Q: The target is a winged helix-turn-helix transcriptional regulator from a Candidatus Woesearchaeota archaeon: MKQKPYNQDNACMAASSYKDFFVNFANKTKMDIVAVLRKKPLCVNEIVEAIGEEQSKVSHSLKKLTKCKILEVKQEGKKRVYSLNHKTVLPILQIVEKHVHTYCAKDCPLKCDGCNKK

The starting binder is an antibody Fv: VH: QVQLVQSGAEVKETGESLNISCKVSGNSLTSYHISWVRQMPGNGLEWMGRIALGSSVTNYRPSFQGHVTISADKSTSTAYLQWRSLKASDTAMYYCARTTRGYGFFGILIDALEIWGQGTMVTVSS VL: EIVMTQSPLTLPVTPGAPASISCRSSQSVLDGPYHSSLDWYLQKPGQSPQLLIYLASYRASGVPDRFSGSGSGTDFTLKISRVEAEDVGVYYCMQSWYSNDFGQGTRLEIK

Structure prediction before any mutation:
Amino acid sequence: MKQKPYNQDNACMAASSYKDFFVNFANKTKMDIVAVLRKKPLCVNEIVEAIGEEQSKVSHSLKKLTKCKILEVKQEGKKRVYSLNHKTVLPILQIVEKHVHTYCAKDCPLKCDGCNKK
Amino acid sequence: QVQLVQSGAEVKETGESLNISCKVSGNSLTSYHISWVRQMPGNGLEWMGRIALGSSVTNYRPSFQGHVTISADKSTSTAYLQWRSLKASDTAMYYCARTTRGYGFFGILIDALEIWGQGTMVTVSS
Amino acid sequence: EIVMTQSPLTLPVTPGAPASISCRSSQSVLDGPYHSSLDWYLQKPGQSPQLLIYLASYRASGVPDRFSGSGSGTDFTLKISRVEAEDVGVYYCMQSWYSNDFGQGTRLEIK
């Protein structure tokens, strides 16, 4: 009896669970990383300075986001440069942004209680 | 109401050190960033750098790195702008300003300077 | 560093007339498909700057609806539908995309 081996090296994608993918977006540090990398590719130090989080937290989050293919990494000289996955993740975020923009855009600062009033 | 209250005006001589402060009163959220903005006499606004109050992580405009130090004391919710040795060209109005980091539109950080201090005039005579 | 260029640098306006201020960035400040990290500030004479507009088009709390912002990517406009005496001051655009860079300012004057 042959079984198709399931590759578990990519834990986020290996679970095939939408939950494991979306949980990354409920974490503040991971969302901050995604937000700044949506703008342009950055190395670890640039991400730390942009989001104002401790380097150990940022590095840990980058490892997890890269395993889930939310981010891509490229070696450029002596440093690693992270970018947002443009093939799948960027289109998903654009659709979610359209949803939020349609229903929560007017005069709403980035404070949860403000957006919920309507 | 959240307010940013800055230390008073300073009259100094070239070569002296200086530490000016910006105290956040009201809400004590540690997710805020405090920016420092310089306005030289008769000129526009110039962003100098910022500090994340929660982590003390700083980000400087390159032209100010090494010339000023931005720091914070979380226990007093106070940010500082410090010079080790003032120059006459440091004569300016200095503002602190605060952002609230968050997500208004999924995946977007708002970094606008939404609340400003009253300013600290620094005069450096040679 | 992103260079922010405002036009005009001085804007004399008749009371009650509309006003329009242009801001151009040296590179795109797009932050997703619908928003740009471009903010507008007013510094009234003798006062601290105050936030007017964020994300190119959203009014800050307490800002009158005669102020509106538009544009995307690199080209932005602040409009005042009817200028009032209290609108006198210097208007600054600022990119908040990665770091912060102010435009040189536009002085609005009542003539």

Where do they meet?

A: The site is largely helical, spanning target residues from F25 to E54 and from L93 into the loop around P109. Binder residues carry HC or LC for heavy or light chain, numbered sequentially along each; unprefixed residues are the target's. Every structure and outcome here is a computed prediction, with nothing measured in a lab.

Q: HC A52, in CDR-H2, rests against G52. Does HC A52->H impair binding?

A: Yes, predicted binding is impaired, so the start remains the best design so far. Histidine still touches G52 but gains no partner, suggesting that this spot against the target's backbone suits a small side chain.

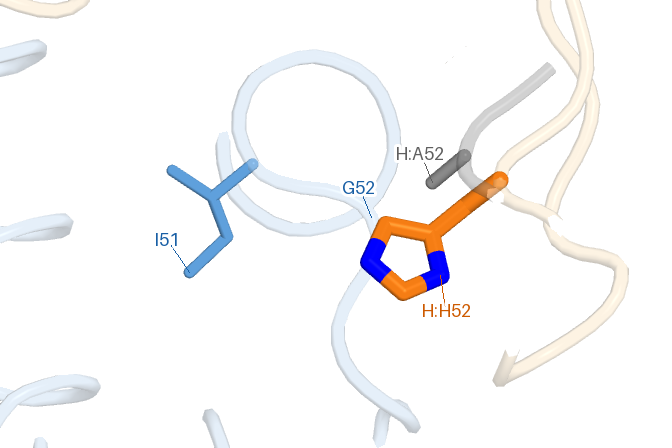
HC A52->H is shown beside target I51 and G52, with the old side chain gray, the new one orange and target residues blue. Throughout, dashed lines are the polar contacts of just the one model drawn; the text follows the consensus of the predictions, so the two can differ.

Q: In CDR-H3, HC T100 has no steady target contact, while HC G102 and HC G104 graze L110. What is the net effect of HC T100->L/G102->S/G104->D?

A: A large net loss in predicted binding, and the edits are dropped. The binder cannot be placed reliably, so there are no new contacts to read. The loop may need glycine's flexibility, but no single edit can be blamed.

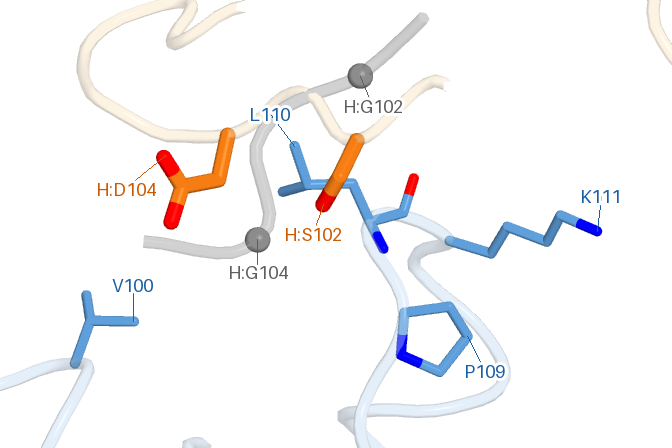
HC G102->S and HC G104->D are laid onto the earlier design's pose near target V100, P109, L110 and K111.

Q: LC P33, in CDR-L1, lies against Q94 and E97. Is LC P33->I an improvement or a regression?

A: A predicted improvement, making this the best design so far. Isoleucine keeps both contacts, and the backbones of LC I33 and LC Y34 now hydrogen-bond to E97. Proline lacks an amide hydrogen, so replacing it probably supplies a donor and lets the loop settle around the glutamate.

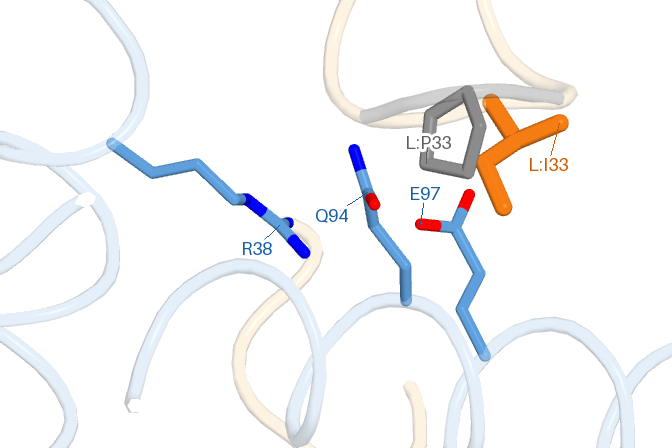
LC P33->I is shown with target R38, Q94 and E97.

Q: HC H33, in CDR-H1, brushes I51 and G52, and HC E114, in CDR-H3, has no lasting target contact. Is the interaction likely to be reinforced by HC H33->Y/E114->Q?

A: No, it is predicted to stay as is, and neither edit is kept. Tyrosine packs against I51 and G52 and hydrogen-bonds to the backbone from A50 to G52, while the glutamine stays unengaged. The contacts don't explain why nothing is gained.

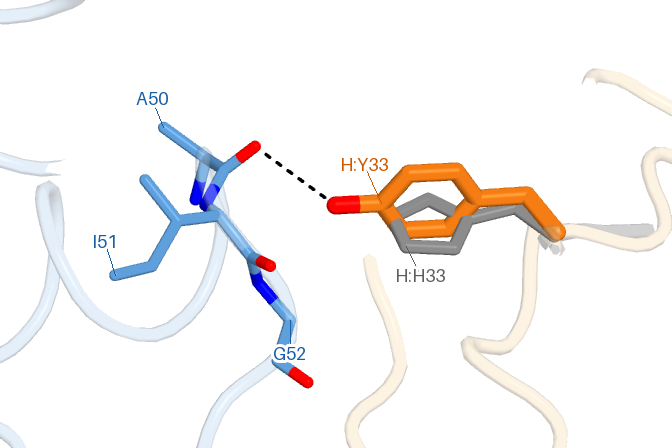
HC H33->Y is shown with target A50, I51 and G52.

Q: HC N59, in CDR-H2, touches E49, and HC I108, in CDR-H3, just reaches R38 and E97. How's binding affected by HC N59->T/I108->Y/E114->A?

A: It isn't, really, in the prediction, so these are set aside. Threonine hydrogen-bonds to the backbone of E49, tyrosine bonds to E97, and alanine makes no steady contact. The new bonds may only repay the cost of displacing water.

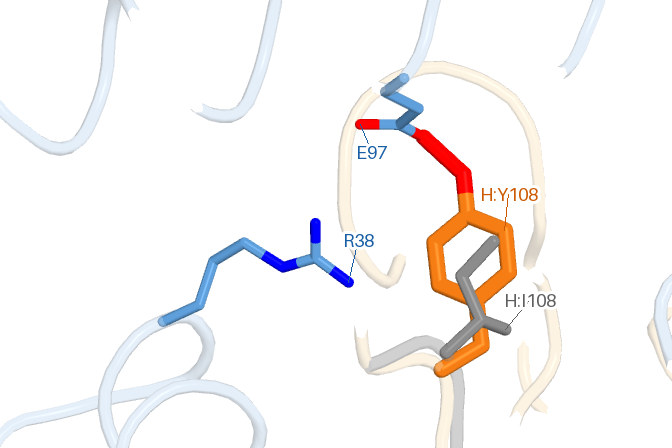
HC I108->Y is shown with target R38 and E97.

Q: LC I33 sits against Q94 and E97 and bonds to E97, which HC I108 only skims. Does HC I108->G/LC I33->R reduce binding?

A: Yes, predicted binding falls sharply, and both isoleucines stay. No dependable complex emerges. Glycine might loosen CDR-H3, or arginine might sit poorly near the positive R38 and K98, but the two effects can't be separated.

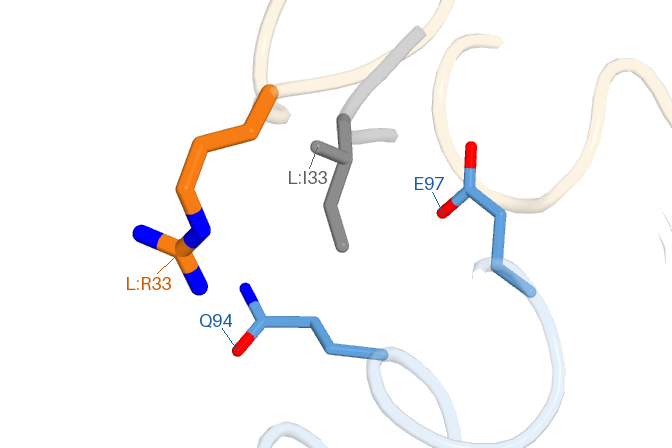
LC I33->R is shown with target Q94 and E97.

Q: LC Y34 lies against E97, K98 and H101, with a backbone bond to E97. LC L55, in CDR-L2, touches P109, and HC H33 grazes I51 and G52. Does HC H33->F/LC Y34->P/LC L55->W impair binding?

A: Yes, modelled binding is severely impaired, and the design is discarded. Its placement is too uncertain to give contacts. Proline cannot donate the backbone bond to E97, which makes it a suspect, though the other edits could contribute.

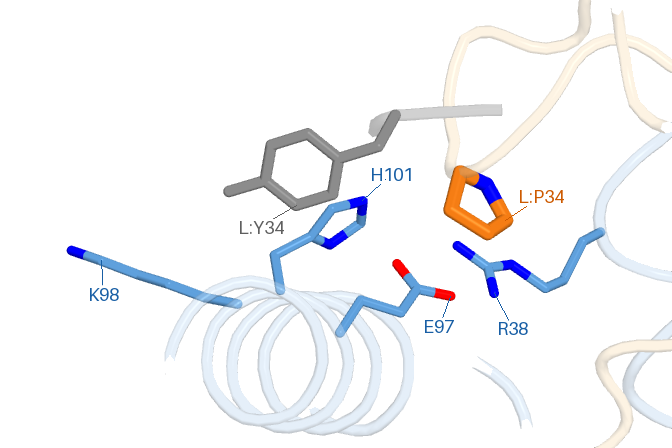
LC Y34->P is shown with target R38, E97, K98 and H101.

Q: What is the net effect of LC Y34->L alone, replacing the ring that meets E97, K98 and H101?

A: A large net loss in computed binding, so tyrosine stays. Leucine keeps the backbone bond and touches E97 and H101, but loses K98. LC I33 also stops packing against E97, while LC H35 starts to. The broad ring probably both reaches K98 and holds the loop in position.

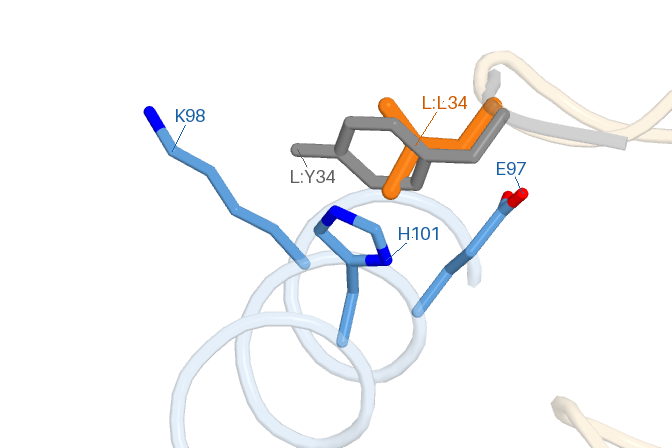
LC Y34->L is shown with target E97, K98 and H101.

Q: HC S31, in CDR-H1, has no steady target partner, while LC Y34 has those same helix contacts. Is HC S31->G/LC Y34->H an improvement or a regression?

A: A steep predicted regression, and neither edit is carried forward. There is no trustworthy pose to inspect. Given the leucine result, the smaller, more polar histidine may be a poor substitute for tyrosine, although the glycine could also matter.

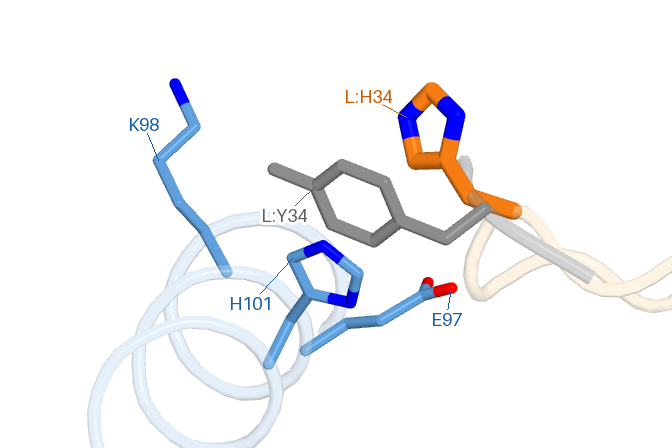
LC Y34->H is laid onto the earlier design's pose beside target E97, K98 and H101.

Q: HC S55, in CDR-H2, hydrogen-bonds to the backbone of G52. HC Y103, in CDR-H3, bonds to and packs against D32, and LC S96, in CDR-L3, brushes K39. Is the interaction likely to be reinforced by HC S55->T/HC Y103->H/LC S96->T?

A: Yes, it is predicted to be reinforced, and this becomes the best design so far. HC T55 keeps its bond and adds packing against E53 and E54. HC H103 rests against M31 and D32, and LC T96 still only brushes K39. Elsewhere, HC F105 gains contact with C108, while LC D31 loses a salt bridge to R38. The extra methyl on HC T55 may improve the fit, but the credit belongs to the set.

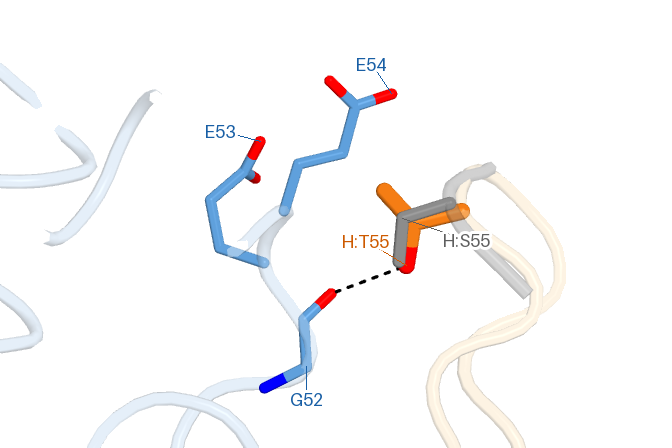
HC S55->T is shown with target G52, E53 and E54.

Q: HC F105, in CDR-H3, meets V100, C108 and P109, and bonds backbone to backbone with P109. HC H33 still grazes I51 and G52. How's binding affected by HC H33->F/F105->Y?

A: Positively, by prediction, so both edits join the best design so far. HC F33 packs against I51 and G52. HC Y105 keeps the V100 and P109 contacts and hydrogen-bonds to the backbone of C108. Contacts also appear between HC I110 and P109, LC D31 and K39, and LC Y58 and C108. The hydroxyl may anchor the target's loop while the phenylalanine fills space, though neither effect is isolated.

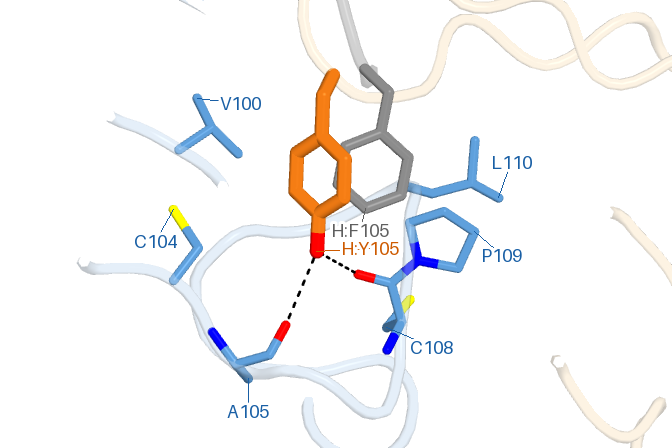
HC F105->Y is shown with target V100, C104, A105, C108, P109 and L110.

Q: HC F106, in CDR-H3, nestles among F25, M31, L93 and V96. HC T58, in CDR-H2, skims E49, and LC D31, in CDR-L1, touches K39. Does HC T58->K/HC F106->H/LC D31->S reduce binding?

A: Yes, it reduces predicted binding, and the edits are dropped. HC H106 leaves that hydrophobic cluster for E97 and V100, with a backbone bond to R38. The lysine only skims E49, and the serine R38 and K39. A polar ring probably suits the greasy pocket poorly, though the other edits may share the blame.

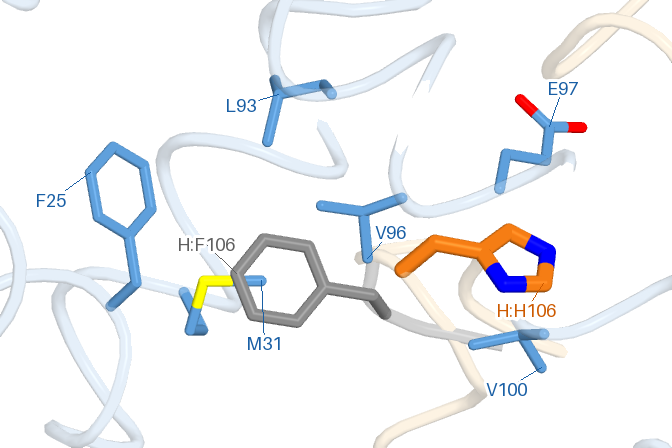
HC F106->H is shown with target F25, M31, L93, V96, E97 and V100.

Q: HC G102 makes only glancing contact with L110. Does HC G102->I impair binding?

A: No, predicted binding is left intact, though without a gain the edit isn't kept. Isoleucine packs against L110, and HC R50 gains a bond to the backbone of E49. Glycine therefore seems dispensable here, so the earlier CDR-H3 loss may owe more to the edits at HC T100 or HC G104.

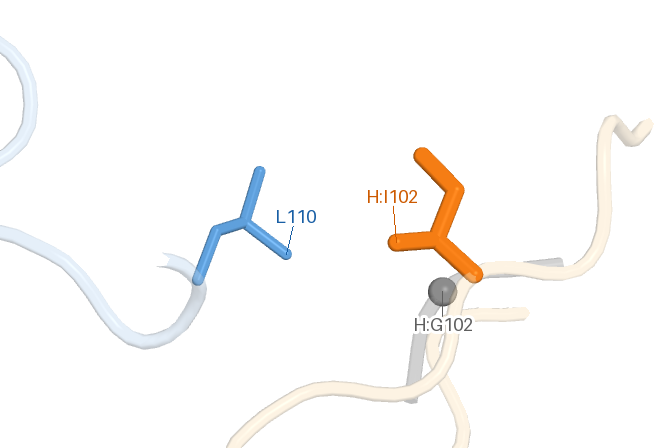
HC G102->I is shown with target L110.

Q: LC Y98, in CDR-L3, leans on K40 and L42. What is the net effect of LC Y98->N?

A: No net effect is predicted, and tyrosine stays. Asparagine hardly reaches K40 and loses L42, suggesting that this packing contributes little.

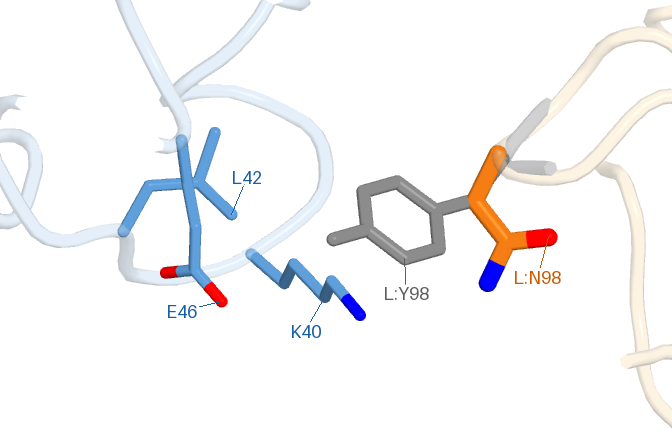
LC Y98->N is shown with target K40, L42 and E46.

Q: Which design is best overall?

A: The one carrying HC H33->F/S55->T/Y103->H/F105->Y and LC P33->I/S96->T, with a confidently modelled interface and far better predicted binding than the start: VH: QVQLVQSGAEVKETGESLNISCKVSGNSLTSYFISWVRQMPGNGLEWMGRIALGTSVTNYRPSFQGHVTISADKSTSTAYLQWRSLKASDTAMYYCARTTRGHGYFGILIDALEIWGQGTMVTVSS VL: EIVMTQSPLTLPVTPGAPASISCRSSQSVLDGIYHSSLDWYLQKPGQSPQLLIYLASYRASGVPDRFSGSGSGTDFTLKISRVEAEDVGVYYCMQTWYSNDFGQGTRLEIK

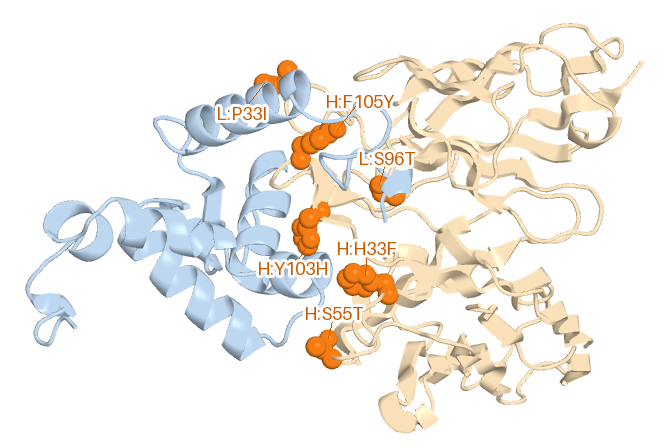
The whole final complex shows the target in pale blue and the binder in pale orange, with side chains that differ from the start as orange spheres.

Q: What does this target want from a binder?

A: The clearest predictions, from single edits, favor a CDR-L1 backbone that hydrogen-bonds to E97, with isoleucine at LC 33 and tyrosine at LC 34, and a small side chain at HC 52 against G52.

Combined edits point, less certainly, to phenylalanine at HC 106 for the hydrophobic pocket and tyrosine at HC 105 for the C108 and P109 backbone. They also favor phenylalanine at HC 33 and threonine at HC 55 around G52. HC 102 and LC 98 appear more tolerant.

The predictions disfavor replacing LC Y34, adding bulk at HC 52 and, tentatively, making HC 106 polar. Extra hydrogen bonds alone do not guarantee better predicted binding.